# Substitutions in an antibody against a DUF6457 protein

An arginine on a helix of the target sits where the antibody's heavy and light chains meet. The target is a DUF6457 domain-containing protein from Microbacteriaceae, possibly just one domain of it, and the binder is an antibody Fv. All structures and binding effects here are computed, not measured.

Target sequence: MTTDAPTPAELDEWVARLAPELGLDAADVPTGRVLDLARDVAHGVARPGAPVSAFVVGLAVGRGLDLDEALARVDALLAERRD

Starting design: VH: EVQLLESGGGLVQPGGSLRLSCAASGFTFSDSDMGWVRQAPGKGLEWVSSIESSKNRPYYADSVKGRFTISRDNSKNTLYLQMNSLRAEDTAVYYCAKTVSDALVIYFDYWGQGTLVTVSS VL: DIQMTQSPSSLSASVGDRVTITCRASQYIINYVNWYQQKPGKAPKLLIYSASTLHSGVPSRFSGSGSGTDFTLTISSLQPEDFATYYCQQDYKYPLTFGQGTKVEIK

Structure prediction before any mutation:
């Protein structure tokens, strides 16, 4: 699926180390959903949009936007571009 | 070992239709985006279409939008290209190709040997 | 759409020569450039991805460089099996686009 991407286990291990360093609970990190978002943006917009979009969604969720709502809004924008 | 085998090419009149198939083996087909790239005789490479592994979203070159349909059947490890309203400029060798299993990568790491489509009256 | 312009269209070289092929993108594409080799009657083979990373099994005499809009494929010491046509290709975004190709011939 991805070039040089870590396996799910290796990525989970990384998140398990990174999240506490930033004062977060690794169990709250929606890795699979973020990977889906990244893939959708890379295909629908451009490859470098993936990390930028993940960061923007993270900012919005950090400010209190529900993750499901944030992802639904991204999906709507991507669908509009496809038309 | 990765293998991609195209079939379905042949001679067809302008306005006709052909369906290309690509039988895949040696990798987990359902994890890879797939695509078609063509090469007219004596010319360079032209991307035709790609299809996602996860959501089956298709992408097309402008030159084929509305006339070609890419699809896949993961249970048969097979990629398809339905080509309708064929034109002389569609004459080419059509290569099946796969991406690396990576959500962010859309380039092709392995290619089949191609199948020739000739559109002439 | 992103246009990829290769230079030169063809070149003649001797075994042992250093060969340089350039590719220019019509917009900034960071390092999302790949290089393919194609021998007559054969399918293309991936050589380099992400501008400078060698694909598995590719000899170290091949190298890639550049970022932004200007990219280079270099063969440091040309071998008999390297006479082929080389294509650059961007995968920054769809639609994927190729350069027109550079044919490397025996001098």
């Amino acid at each position: 699926m991805t070039t040089d991407a870590p396996t799910p286990a290796e990525l989970d291990e990384w998140v398990a180390r990174l999240a506490p360093e930033l004062g977060l609970d690794a169990a709250d990190v929606p890795t699979g959903r973020v990977l889906d978002l990244a893939r959708d943006v890379a295909h629908g917009v451009a490859r470098p949009g993936a990390p930028v979009s993940a960061f923007v969604v993270g900012l919005a969720v950090g400010r209190g936007l529900d993750l499901d709502e944030a992802l639904a809004r991204v999906d709507a924008l991507l669908a509009e571009r496809r038309d | 070992e990765v293998q991609l085998l195209e079939s379905g090419g042949g001679l067809v009149q302008p306005g006709g239709s052909l369906r290309l198939s690509c039988a895949a083996s040696g990798f987990t087909f359902s994890d890879s985006d797939m695509g078609w790239v063509r090469q007219a005789p004596g010319k360079g490479l032209e991307w035709v279409s790609s299809i996602e592994s996860s959501k089956n979203r298709p992408y097309y070159a402008d030159s084929v939008k509305g006339r070609f349909t890419i699809s896949r059947d993961n249970s048969k490890n097979t990629l398809y290209l339905q080509m309708n309203s064929l034109r002389a400029e569609d004459t080419a060798v059509y290569y099946c190709a796969k991406t690396v299993s990576d959500a962010l990568v859309i380039y092709f790491d392995y290619w089949g040997q191609g199948t020739l489509v000739t559109v002439s009256s | 759409d992103i246009q990829m312009t290769q230079s030169p269209s063809s070149l003649s070289a001797s075994v042992g020569d250093r060969v340089t092929i350039t590719c220019r993108a019509s917009q900034y594409i960071i390092n999302y450039v790949n290089w393919y080799q194609q021998k007559p009657g054969k399918a293309p083979k991936l050589l380099i991805y992400s501008a400078s990373t060698l694909h598995s099994g590719v000899p170290s005499r091949f190298s890639g460089s550049g970022s932004g809009t200007d990219f280079t494929l270099t063969i440091s010491s040309l071998q008999p099996e390297d006479f082929a046509t080389y294509y650059c290709q961007q995968d920054y975004k769809y639609p994927l686009t190729f350069g027109q190709g550079t044919k490397v011939e025996i001098k």

Numbering runs sequentially along each chain. The arginine is target R47, initially flanked by heavy-chain V105 and I106 and light-chain Y32, D91 and Y92. Each trial modifies the working design, meaning the best so far.

## Trial 1: heavy-chain S54R/R57I

Problem: In which direction does S54R/R57I push predicted binding?

Solution: Upward, and both substitutions are kept. In CDR-H2, S54 only grazes target R39, whereas R54 forms salt bridges with target D36 and D40, despite lying near positive R39. I57 gives up a salt bridge to D40 but still touches target R82, now without a like charge. Positive charge seems better placed, though neither substitution can take sole credit.

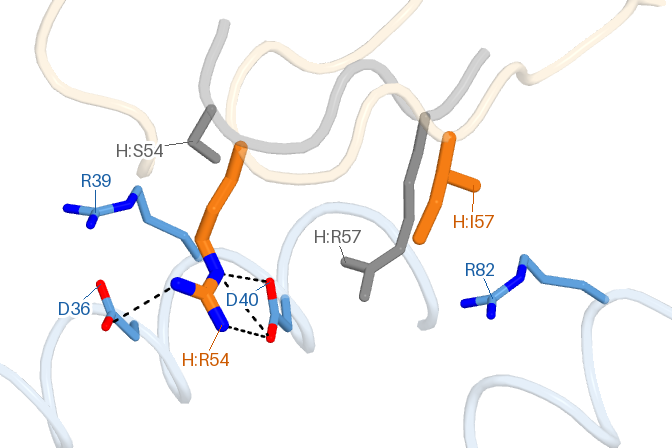
Heavy-chain S54R/R57I with target D36, R39, D40 and R82; old side chains are gray, new ones orange and target residues blue. Throughout, dashed lines are the polar contacts of just the one model drawn; some don't hold up in repeat predictions, and the text doesn't count them.

## Trial 2: heavy-chain R54S/V105Y

Problem: What is the predicted binding outcome of R54S/V105Y?

Solution: A large reduction. Serine forfeits the salt bridges to target D36 and D40. In CDR-H3, Y105 touches target R47 as valine did, but the pose shifts. Lost charge pairing, added bulk or both could be responsible.

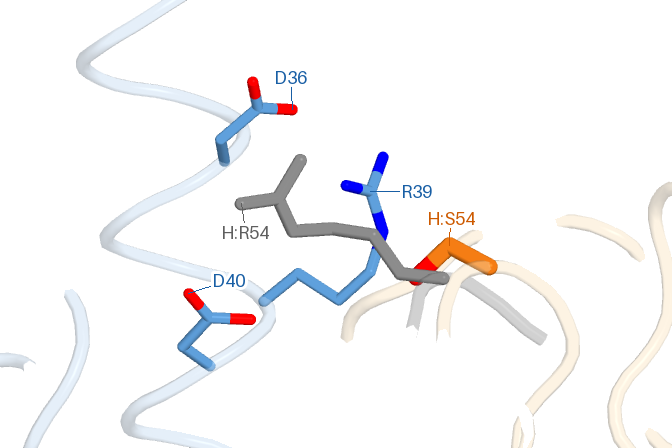
Heavy-chain R54S with target D36, R39 and D40.

## Trial 3: heavy-chain Y59R/Y107L and light-chain D91K

Problem: Is this variant a predicted upgrade, downgrade or lateral move?

Solution: A severe downgrade, with no reliable placement on the target. In the working design, Y59 rests against target H43 and G44, Y107 has no consistent contact, and D91 in CDR-L3 forms a salt bridge with target R47. Lysine facing arginine is a plausible culprit, but it is not isolated here.

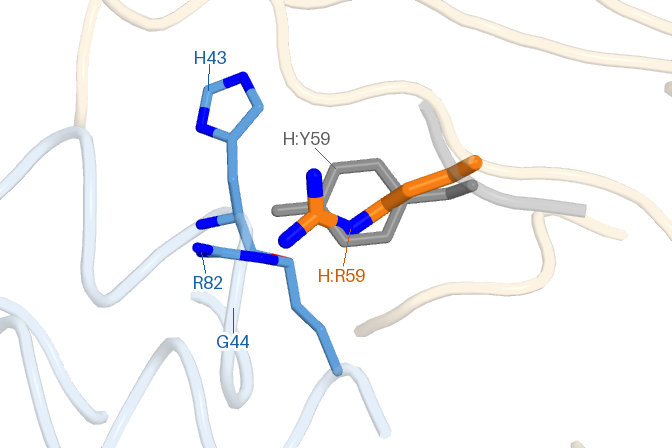
Heavy-chain Y59R with target H43, G44 and R82.

## Trial 4: light-chain Y49L/D91G

Problem: Does Y49L/D91G do anything to predicted binding?

Solution: Yes, it weakens it greatly, leaving the pose uncertain. Framework Y49 has no stable target contact at this stage, so suspicion falls on G91, which cannot pair with target R47.

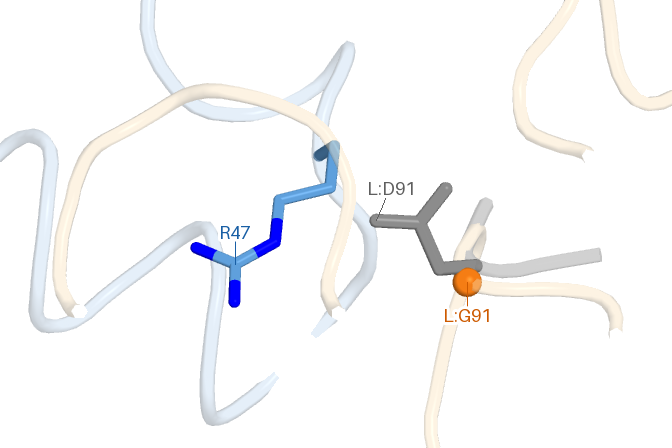
Light-chain D91G with target R47.

## Trial 5: heavy-chain V105G and light-chain K93L

Problem: Does this variant enhance predicted binding?

Solution: No, it reduces it sharply, and no dependable pose emerges. V105 normally lies against target R47, and K93 against target A46. Glycine removes a packing surface and may loosen CDR-H3, though the leucine could also contribute.

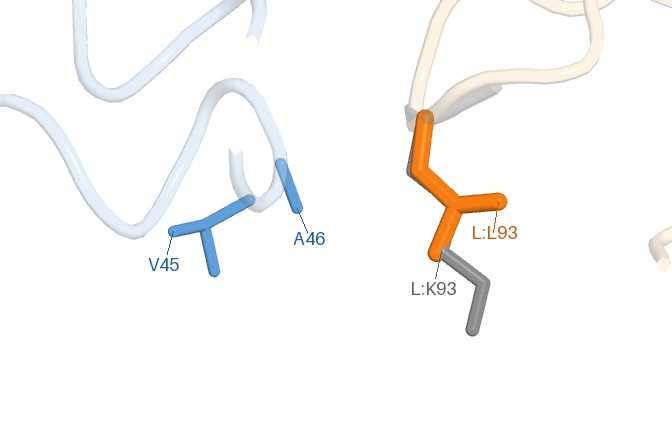
Light-chain K93L with target V45 and A46.

## Trial 6: light-chain D91V

Problem: Which way does D91V move predicted binding?

Solution: Steeply downward. Valine is close to aspartate in size but cannot form its salt bridge with target R47, and this substitution alone leaves the pose unresolved. Together with the lysine and glycine variants, it suggests that R47 needs a negative partner here.

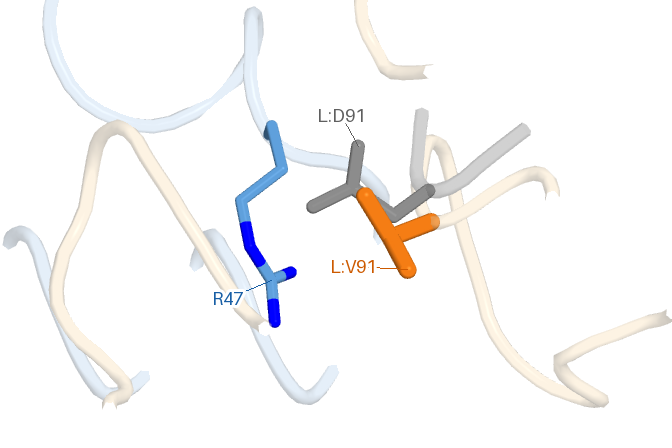
Light-chain D91V with target R47.

## Trial 7: heavy-chain A103S/L104E/V105I

Problem: What is the expected binding outcome of A103S/L104E/V105I?

Solution: An improvement, and all three join the working design. L104 touches target A38 and R39 and hydrogen-bonds to R47 through its backbone; E104 stays against R39 and forms a salt bridge with R47. I105 preserves valine's contact with R47, while S103 only brushes the R39 that alanine lay against. An acid suits these arginine-rich surroundings, but the gain belongs to the group.

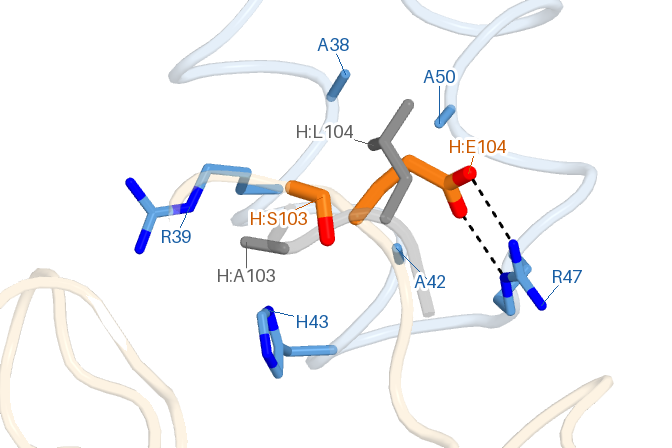
Heavy-chain L104E and A103S with target A38, R39, A42, H43, R47 and A50.

## Trial 8: heavy-chain R54Y

Problem: Where does R54Y stand against the working design in predicted binding?

Solution: It is a downgrade. Tyrosine lies along target D36, R39 and D40 and hydrogen-bonds to D36, but arginine's salt bridges are gone. This acidic patch appears to value charge over aromatic surface.

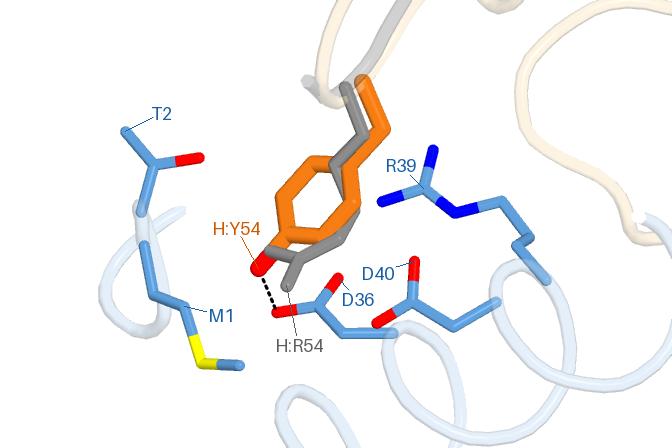
Heavy-chain R54Y with target M1, T2, D36, R39 and D40.

## Trial 9: light-chain Y32S

Problem: Does Y32S affect modelled binding at all?

Solution: Yes, it weakens it greatly. The CDR-L1 tyrosine covers target R47 and P48. Serine still touches R47 and adds a hydrogen bond, but misses P48, and heavy-chain contacts around target H43 rearrange. A small polar group probably cannot replace a ring stacked against arginine and proline.

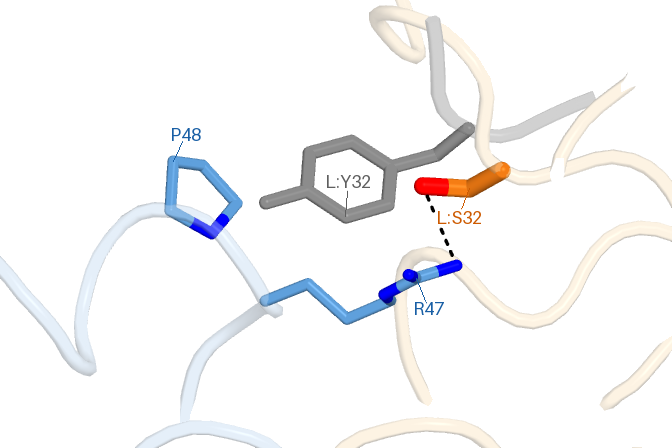
Light-chain Y32S with target R47 and P48.

## Trial 10: light-chain Y94F

Problem: Is Y94F expected to enhance binding?

Solution: No, predicted binding is essentially unaltered, and Y94 stays. Either ring sits against target H43, so the hydroxyl seems dispensable.

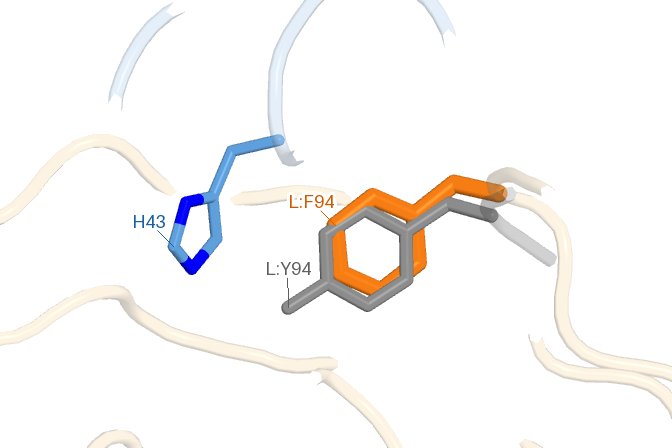
Light-chain Y94F with target H43.

## Trial 11: heavy-chain I57G and light-chain Y49H

Problem: In which direction does this pair push computed binding?

Solution: Far downward. Glycine all but loses isoleucine's contact with target R82. Y49, which in the current working design touches and hydrogen-bonds to target D4, becomes a histidine with no lasting contact. Either loss may matter, and new hydrogen bonds from heavy-chain E52 and N56 do not compensate.

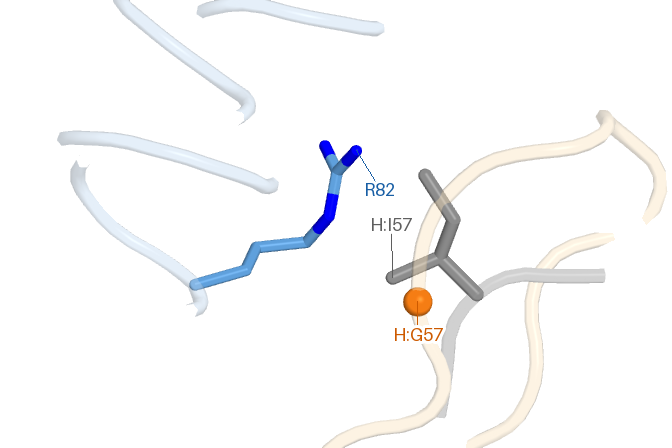
Heavy-chain I57G with target R82.

## Trial 12: heavy-chain D33H/R54K/I106Y

Problem: What does D33H/R54K/I106Y do to predicted binding?

Solution: It brings a large reduction. In CDR-H1, H33 keeps aspartate's hydrogen bond to target H43. K54, although positive, loses the salt bridges to target D36 and D40. Y106 adds contacts with target H43 and the A42 backbone, while heavy-chain E104 loses its salt bridge to R47. Lysine may lack the necessary reach, or the new rings may crowd the site.

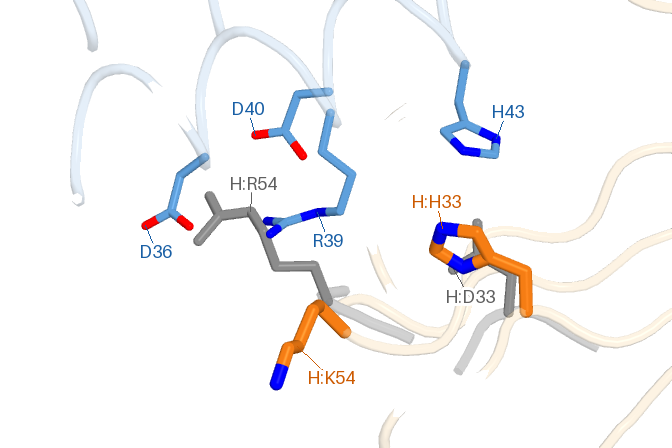
Heavy-chain R54K and D33H with target D36, R39, D40 and H43.

## Trial 13: heavy-chain E104W

Problem: Should E104W count as a predicted upgrade, downgrade or lateral move?

Solution: A downgrade. Tryptophan spreads across target R39, A42, R47, A50 and P51, but exchanges the R47 salt bridge for a backbone hydrogen bond. An acid may suit this positive neighborhood better than a bulky ring does.

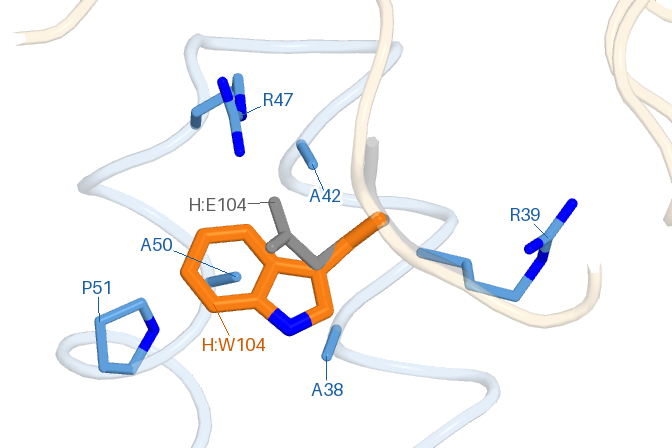
Heavy-chain E104W with target A38, R39, A42, R47, A50 and P51.

## Trial 14: heavy-chain R54H/S103R and light-chain K93Y

Problem: Do these substitutions change expected binding?

Solution: Yes, they weaken it. H54, likely neutral, offers target D36 and D40 hydrogen bonds in place of salt bridges. R103 reaches target A5 and the P6 backbone, and Y93 retains lysine's contact with target A46. Lost charge at position 54 would fit the tyrosine result, though the effects cannot be separated.

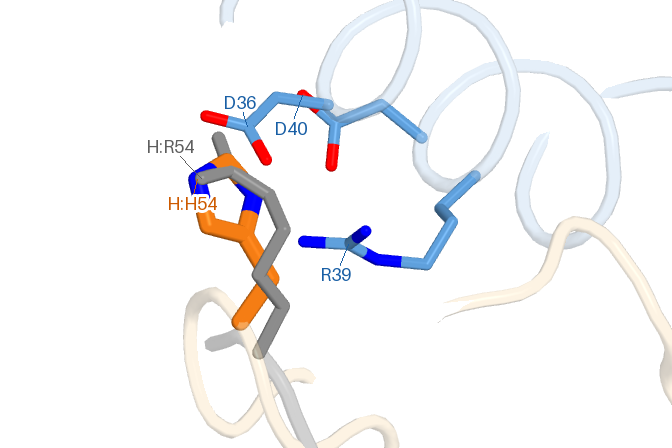
Heavy-chain R54H with target D36, R39 and D40.

## Trial 15: heavy-chain S53T

Problem: Does S53T enhance modelled binding?

Solution: No, it stays about the same, and S53 is retained. Neither residue holds a contact with the target in this pose, so the extra methyl group probably has little to act on.

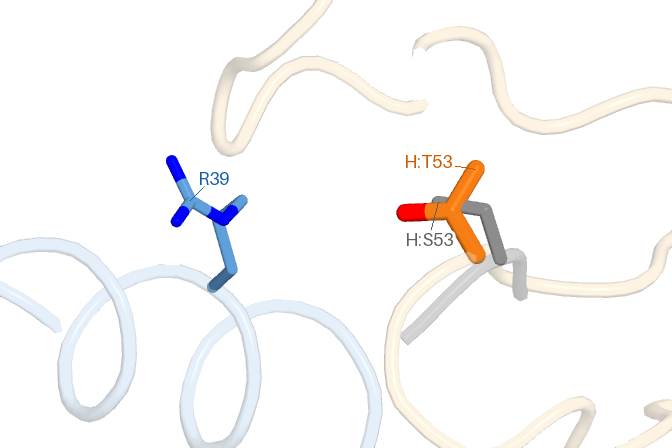
Heavy-chain S53T with target R39.

## Trial 16: heavy-chain I106L

Problem: In which direction does I106L push predicted binding?

Solution: Upward, and it is kept. Isoleucine touches target R47, while leucine, branching farther from the backbone, touches both R47 and H43. Heavy-chain E104 loses its salt bridge to R47, so that bridge is evidently not essential. Leucine may simply fit better, but contacts do not fully explain the gain, since position 106 also reaches H43 in several poorer variants.

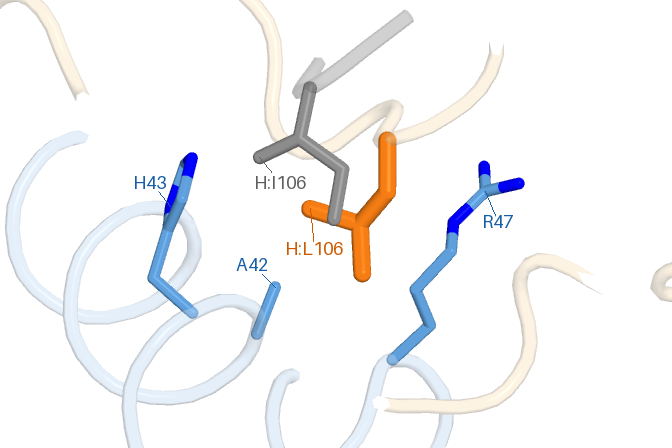
Heavy-chain I106L with target A42, H43 and R47.

## The resulting design

The best design carries heavy-chain S54R/R57I/A103S/L104E/V105I/I106L and the original light chain. It is predicted to bind far better than the start, with moderate confidence in the modelled interface.

Final design: VH: EVQLLESGGGLVQPGGSLRLSCAASGFTFSDSDMGWVRQAPGKGLEWVSSIESRKNIPYYADSVKGRFTISRDNSKNTLYLQMNSLRAEDTAVYYCAKTVSDSEILYFDYWGQGTLVTVSS VL: DIQMTQSPSSLSASVGDRVTITCRASQYIINYVNWYQQKPGKAPKLLIYSASTLHSGVPSRFSGSGSGTDFTLTISSLQPEDFATYYCQQDYKYPLTFGQGTKVEIK

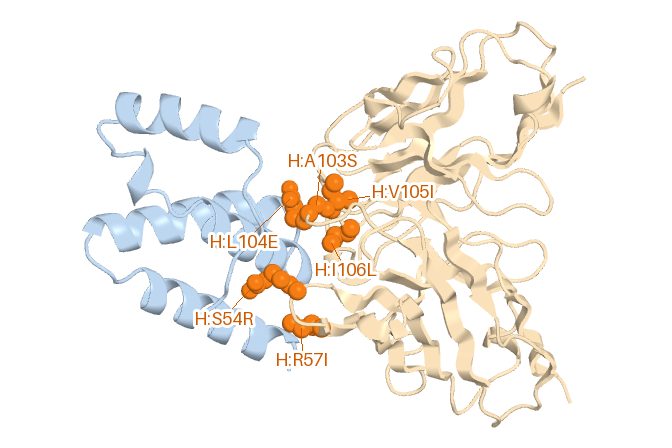
The whole final complex, with the target pale blue, the binder pale orange and side chains that differ from the start as orange spheres.

## What this target wants

The predictions favor enclosing target R47 with an acid at light-chain 91, an aromatic ring at light-chain 32 that also covers target P48, and medium-sized aliphatic side chains at heavy-chain 105 and 106, with leucine preferred to isoleucine at 106. Nearby, heavy-chain 104 does better with glutamate than with tryptophan.

For target D36 and D40, they favor arginine at heavy-chain 54. Target H43 accepts tyrosine or phenylalanine at light-chain 94. Isoleucine at heavy-chain 57 appears to suit target R82, although it is never tested alone.

They argue against removing the charge at light-chain 91 or heavy-chain 54, shrinking light-chain Y32, or adding bulk merely to touch more of the target. Glycine at heavy-chain 57 or 105 also looks unfavorable, on the weaker evidence of combined substitutions.